The target is a bacterial DUF1801 domain-containing protein.

Target sequence: MGGSVLSAKRKTDSDADAFLHALKHERKEEIEAVRAIIRAADQKLVERIKWNAPSYGYDDDRITFRLHPKNVVHLVFHRGAKKRTDSFTFEDETGLLDWLAGDRAVVKFDDMQDVRGKKTKLAKLVARWMKATN

Starting nanobody (both chains numbered sequentially): QVQLVESGGGVVQAGGSLRLSCAASGSISSDDNMAWYRQAPGNVRRLVAAITVADNYPNYEDSVRGRFTISRDNAENTVSLQMNSLKPEDTAIYYCNVGLEGLAPYGNPDSWGQGTQVTVSS

The two are predicted to dock like this:
Amino acid sequence: MGGSVLSAKRKTDSDADAFLHALKHERKEEIEAVRAIIRAADQKLVERIKWNAPSYGYDDDRITFRLHPKNVVHLVFHRGAKKRTDSFTFEDETGLLDWLAGDRAVVKFDDMQDVRGKKTKLAKLVARWMKATN
Amino acid sequence: QVQLVESGGGVVQAGGSLRLSCAASGSISSDDNMAWYRQAPGNVRRLVAAITVADNYPNYEDSVRGRFTISRDNAENTVSLQMNSLKPEDTAIYYCNVGLEGLAPYGNPDSWGQGTQVTVSS
């Protein structure tokens, strides 16, 4: 077993597989579908389990699942843990974001049909968010 | 807008126990969590434990799992942290925070209280 196959990216993927396998949730198929879209949209994303959900970023996280209660599949788009004093704006050409603040927004998924219908827009949004926040 | 008041800190010998309490005023959404963070001298504020508002699902930092218990009282808009088997490395200012569940690792920057000091002597 070489050191390169134990990169943080690969270990994080294994942790997420175990988490999702054990998860008691009504919409696990939707969660896996959204996960697949995110991972395909940006091959550089590191996947980690952060406090009850898969989370994605480079050095620190930018996109995090919200999975409670057990029928909710949401993604939170955010700028991570660092306190910031800059002026941040983001133009959402996809229309998917429901803004909670100037730097935090949510994408909601109702069911599998909704996930499939948002696939292309979500992939574009992931790429643009990562570029805008890194 | 949520205002938070932490209490219950103090000085305790290693191996001892403390119970922290946080009273929240204002609206708390089912999308939120309530959480405890701590900041040791010279370090960044770090998440210790969180509990979801929607279904009271707790989670813990590995170093406190099995020793600390987070709990909520909906009727009083309070979150508590029972801290057992305290160690000197648990010494920190403890803060509570209310914010979006998916952001629990980071906290809501607009929702910090003054904190409560916990000092664990050897």

All structures and outcomes here are computed predictions, and no binding has been measured.

## Mutant 1: CDR3

The nanobody's replacements are leucine 100 to isoleucine and glycine 102 to aspartate. Its Leu100 rests against the target's Arg66, Val76 and Leu100, while Gly102 grazes nearby strand residues.

The predicted bond with the target is weaker than in the starting design, which remains the incumbent. No reliable pose emerges, but a charged side chain may not fit where glycine lies so close.

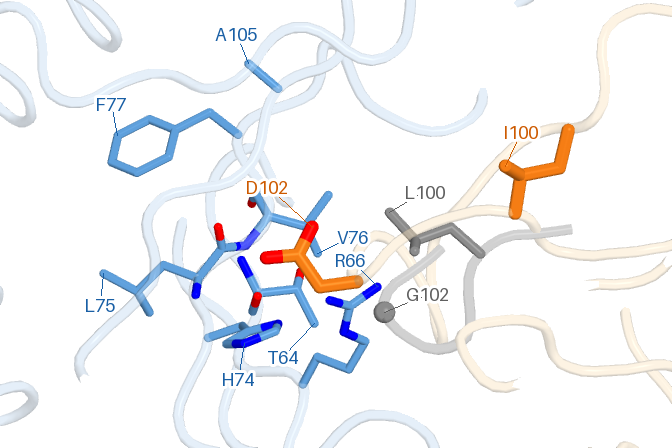
Leucine 100 to isoleucine and glycine 102 to aspartate on the earlier pose, with old side chains gray, new ones orange, and target residues including Thr64, Arg66 and Val76 blue. In every panel, a dashed line is a polar contact in that particular model; the text follows the consensus of the predictions, so the two can differ.

## Mutant 2: CDR2

Tyrosine 57 to leucine accompanies asparagine 59 to tyrosine. Tyr57 lies against target His68, and Asn59 touches target Trp51 and hydrogen-bonds to Asn52.

Predicted affinity, with the incumbent as reference, decreases sharply. The placement is uncertain, though leucine may be a poor substitute for a ring beside histidine.

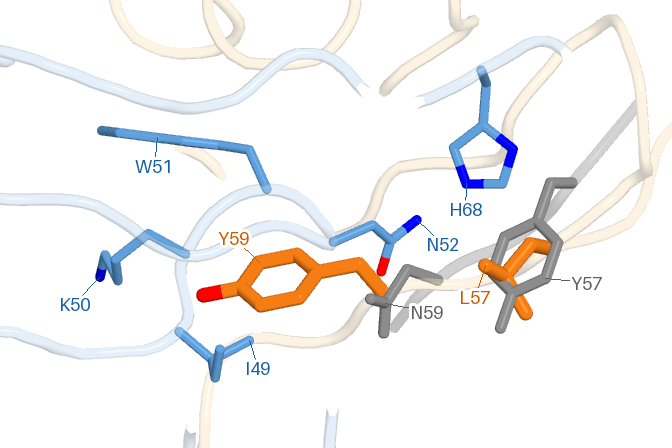
Tyrosine 57 to leucine and asparagine 59 to tyrosine, near target Trp51, Asn52 and His68.

## Mutant 3: CDR2

This mutant pairs threonine 52 to leucine with tyrosine 57 to glycine. Both original residues contact target His68.

Modelled with the target, it is seemingly a much weaker binder, with no dependable pose. Enlarging one side chain and removing the other plausibly spoils the fit around the histidine.

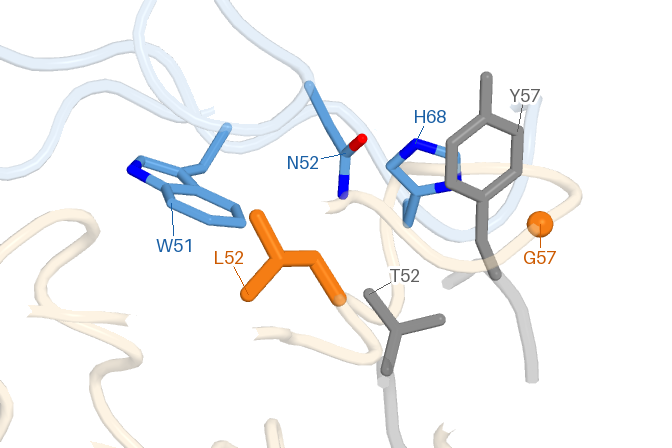
Threonine 52 to leucine and tyrosine 57 to glycine on the earlier pose, near target Asn52 and His68.

## Mutant 4: CDR3

The replacements are tyrosine 106 to serine and asparagine 108 to glycine. Tyr106 hydrogen-bonds to target Asp61 and touches His78 and Ala81, while Asn108 hydrogen-bonds to target Arg104.

The predicted bond is weaker than in the incumbent. The new contacts cannot be established, but serine probably lacks tyrosine's reach, and glycine may loosen the loop.

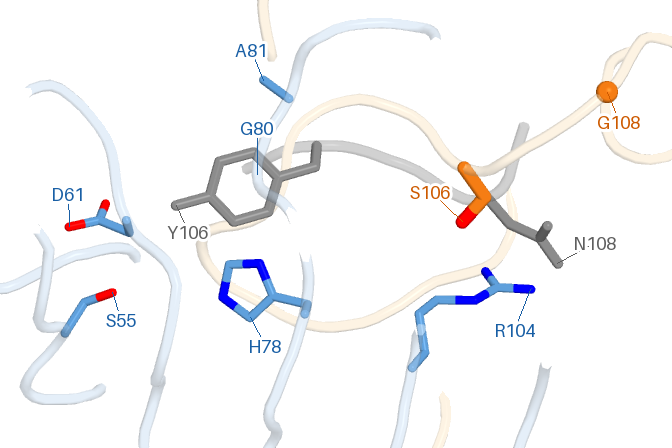
Tyrosine 106 to serine and asparagine 108 to glycine on the earlier pose, near target Asp61, His78 and Arg104.

## Mutant 5: CDR1 and CDR3

Serine 30 to aspartate joins asparagine 108 to threonine. Ser30 has no consistent partner, and Asn108 bonds to target Arg104.

Predicted affinity falls far below the incumbent's. Without a trustworthy pose, the cause is unclear.

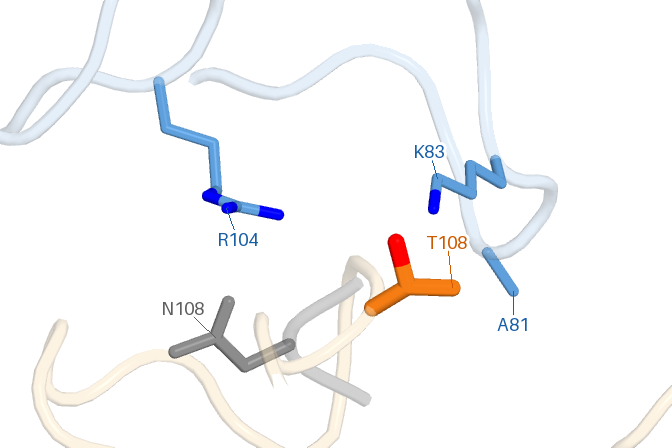
Asparagine 108 to threonine, near target Ala81, Lys83 and Arg104.

## Mutant 6: CDR1 and CDR3

The replacements are aspartate 31 to glutamine and alanine 104 to leucine. Asp31 forms a salt bridge with target Arg66, while Ala104 makes no lasting contact.

In the model, this mutant is seemingly a stronger binder, and it becomes the incumbent. Gln31 lies against Arg66 without the salt bridge, and Leu104 brushes target Trp51. Nanobody Pro109 gains target Lys83, while Glu101 and Leu103 lose some packing. Exposed salt bridges compete with water, so this one may have been worth little, though neither replacement can be credited alone.

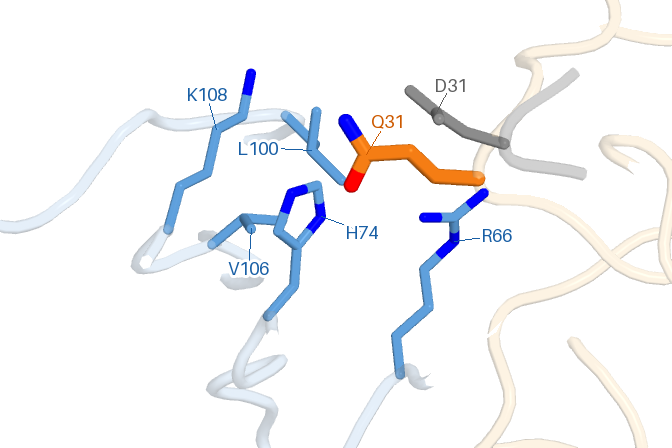
Aspartate 31 to glutamine, near target Arg66 and His74.

## Mutant 7: CDR2

This mutant combines threonine 52 to histidine, aspartate 55 to isoleucine and asparagine 59 to tyrosine. Thr52 touches target His68, Asp55 hydrogen-bonds to that histidine and touches Pro69, and Asn59 engages target Trp51 and Asn52.

The predicted bond is much weaker than in the incumbent. No clear pose results, but isoleucine cannot supply aspartate's hydrogen bond, and His52 may crowd the site.

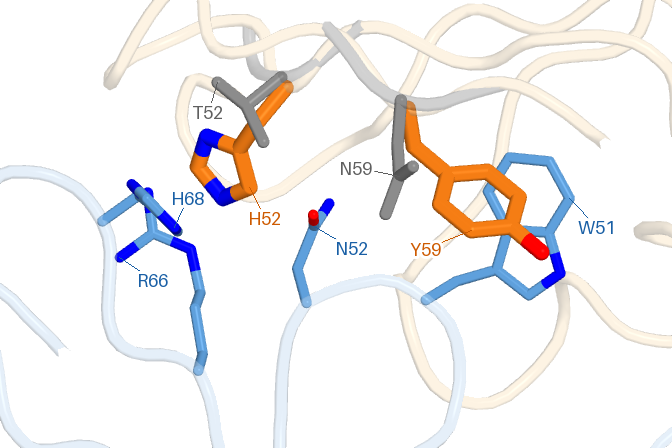
Threonine 52 to histidine and asparagine 59 to tyrosine on the earlier pose, near target Trp51, Asn52 and His68.

## Mutant 8: CDR3

The replacements are leucine 100 to proline, glutamate 101 to glutamine and proline 109 to glycine. The nanobody's Leu100 covers target Val76, Leu100 and Arg104. Glu101 meets target Arg66, and Pro109 meets Lys83.

Relative to the incumbent, predicted affinity drops steeply, and the pose is unresolved. Adding one proline and removing another could reshape the loop.

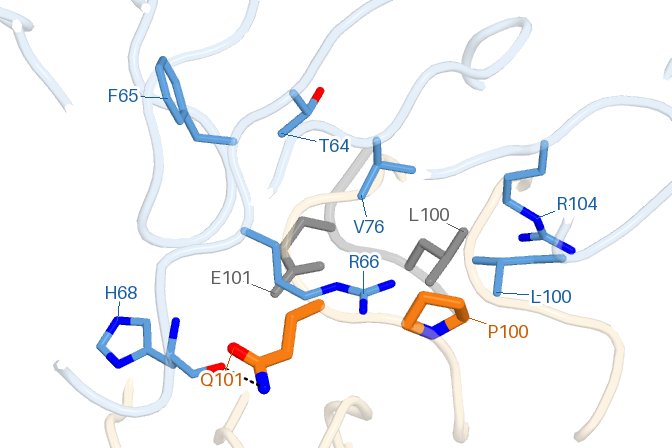
Leucine 100 to proline and glutamate 101 to glutamine, near target Arg66, Val76 and Leu100.

## Mutant 9: CDR1 and CDR3

Glutamine 31 to isoleucine comes with asparagine 33 to leucine and asparagine 108 to aspartate. Gln31 rests on target Arg66, while Asn33 and Asn108 only skim target Asn52 and Arg104, respectively.

The modelled mutant is seemingly a far weaker binder and cannot be placed reliably. Hydrophobic CDR1 side chains may suit these polar neighbors poorly.

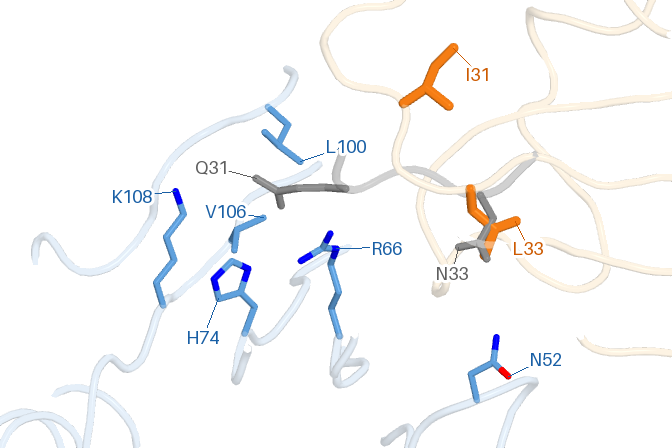
Glutamine 31 to isoleucine and asparagine 33 to leucine on the earlier pose, near target Asn52 and Arg66.

## Mutant 10: CDR2 and CDR3

The replacements are asparagine 59 to tyrosine and aspartate 110 to glutamine. Asn59 touches target Trp51 and hydrogen-bonds to Asn52, and Asp110 forms a salt bridge with target Arg104.

The predicted bond is stronger than in the incumbent, so both are carried forward. Tyr59 lies against Trp51 and Asn52, while Gln110 has no regular partner. The pose shifts: nanobody Glu61 pairs with target Lys50, and the Pro58 backbone bonds to target Asn52, although Leu47 leaves Trp51. These new polar contacts may outweigh the losses. Tyr59 also appears in mutants 2 and 7, so their companion replacements may explain those declines.

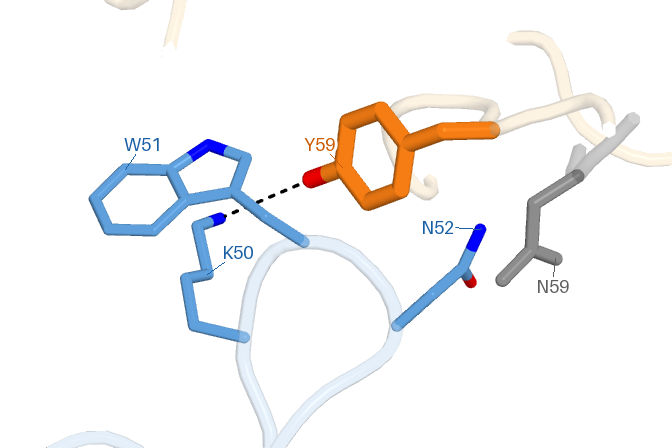
Asparagine 59 to tyrosine, near target Lys50, Trp51 and Asn52.

## Mutant 11: CDR2 and CDR3

This mutant combines tyrosine 59 to asparagine, proline 105 to glutamate and asparagine 108 to aspartate. Tyr59 contacts target Trp51 and Asn52, Pro105 contacts target Trp51 and Ala81, and Asn108 now lacks a stable partner.

Predicted affinity increases, making this the incumbent. The pose shifts again, and Asn59 hydrogen-bonds to Asn52 and the Trp51 backbone. Glu105 takes over from nanobody Glu61 in the salt bridge with target Lys50, and nanobody Leu47 returns to Trp51. Asp108, also present in mutant 9, makes no steady contact. Better polar pairing around Lys50 and Trp51 is a plausible reason, though no replacement is isolated.

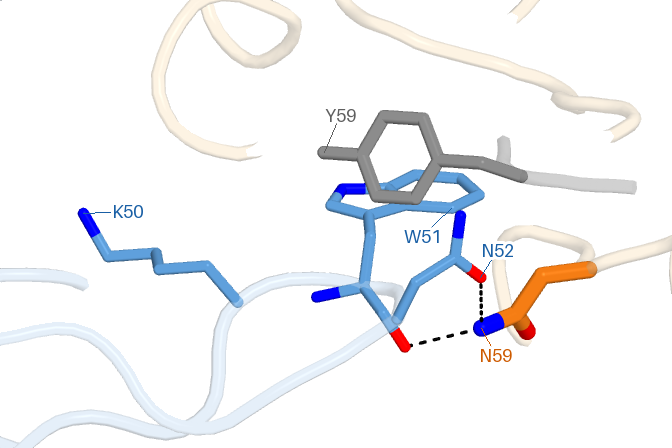
Tyrosine 59 to asparagine, near target Lys50, Trp51 and Asn52.

## Mutant 12: CDR3

The replacements are leucine 100 to arginine and leucine 104 to valine. The nanobody's Leu100 sits on target Val76, Leu100 and Arg104, while Leu104 has no persistent contact.

Modelled in complex, the mutant is seemingly a weaker binder. Val104 reaches target Trp51, but Arg100 only grazes target Arg104. The pose moves, and CDR1 loses its backbone hydrogen bonds to target Arg66. A positive charge probably suits neither the hydrophobic patch nor the arginine beside it.

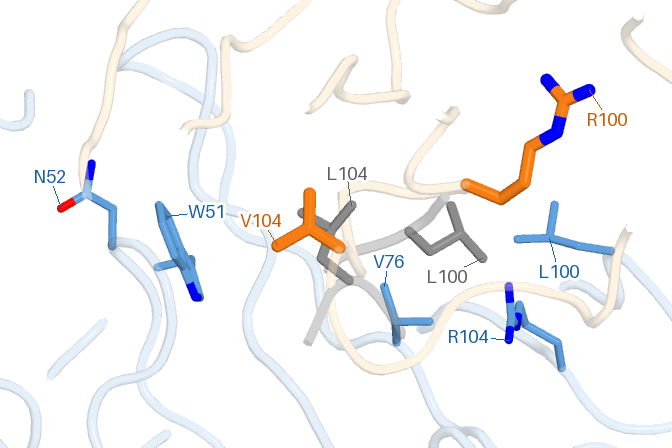
Leucine 100 to arginine and leucine 104 to valine, near target Trp51, Val76 and Arg104.

## Mutant 13: CDR2 and CDR3

Asparagine 59 to methionine accompanies glutamate 101 to leucine. Asn59 hydrogen-bonds to target Trp51 and Asn52, and Glu101 lies against target Arg66.

The predicted bond is weaker than in the incumbent. Met59 keeps only the packing against Trp51, while Leu101 trades Arg66 for target Val76, Leu100, Arg104 and Val106. The added hydrophobic contact apparently does not repay the lost polar interactions.

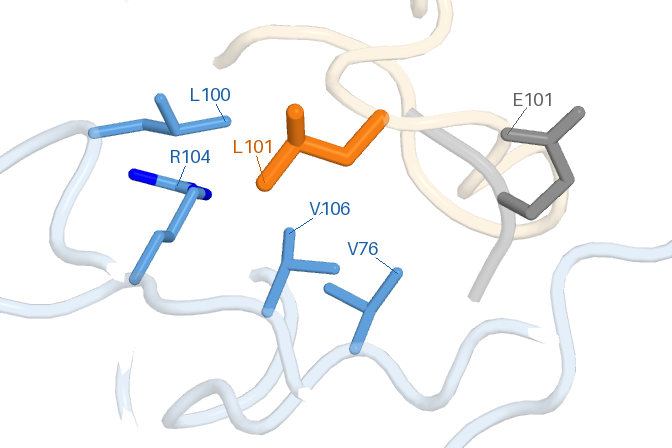
Glutamate 101 to leucine, with the old binder on the new pose, near target Val76, Leu100 and Val106.

## Mutant 14: CDR2

The replacements are aspartate 55 to proline and tyrosine 57 to threonine. Asp55 hydrogen-bonds to target His68 and touches Pro69, while Tyr57 spans target His68 and Lys70.

Predicted affinity decreases greatly from the incumbent's, and no convincing pose is found. Losing both the carboxylate and the ring probably leaves His68 poorly held.

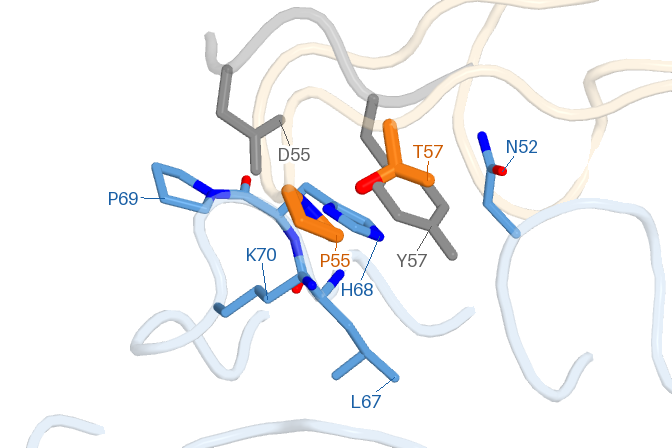
Aspartate 55 to proline and tyrosine 57 to threonine on the earlier pose, near target His68, Pro69 and Lys70.

## Mutant 15: CDR3

Glutamate 101 to threonine joins glycine 107 to methionine. Glu101 contacts target Arg66, and Gly107 has no fixed partner.

The modelled mutant is seemingly a much weaker binder. Thr101 only skims the target around Trp51 and Thr64, and Met107 brushes Ala81. Nanobody Tyr106 gains a hydrogen bond to target Lys50, but Ser30 loses its backbone bond to Arg66. Disengaging from that arginine may be the main cost.

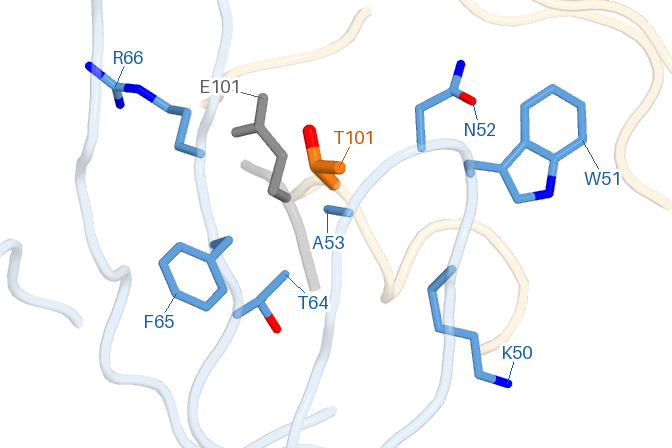
Glutamate 101 to threonine, near target Trp51, Thr64 and Arg66.

## What the predictions favor

The best design is mutant 11: QVQLVESGGGVVQAGGSLRLSCAASGSISSQDNMAWYRQAPGNVRRLVAAITVADNYPNYEDSVRGRFTISRDNAENTVSLQMNSLKPEDTAIYYCNVGLEGLLEYGDPQSWGQGTQVTVSS

It differs from the start at Gln31, Leu104, Glu105, Asp108 and Gln110. Its predicted binding is far better, with moderate confidence in the interface.

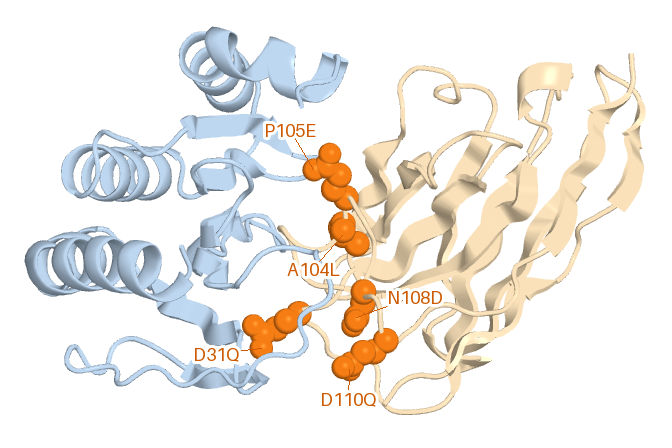
The whole final complex, with the target pale blue, the nanobody pale orange and the changed side chains as orange spheres.

The replacements all come in groups, so individual preferences are inferences. In CDR2, the predictions favor a compact Thr52, a hydrogen-bonding Asp55 and an aromatic Tyr57 around target His68. At the target's Trp51 and Asn52, they favor Asn59, though tyrosine can be accommodated, with framework Leu47 against the tryptophan.

In CDR3, they favor leucine at position 100 on the target's Val76 and Leu100, and glutamate at 105 facing target Lys50. Leu103, Tyr106 and Pro109 cover the target from His78 to Lys83. Target Arg66 is best met by Glu101, a polar Gln31 and the CDR1 backbone, while the salt bridges from nanobody positions 31 and 110 appear dispensable.

The predictions argue against disturbing the residues around target His68, placing charge or proline at nanobody position 100, and giving up Glu101, even for more hydrophobic contact.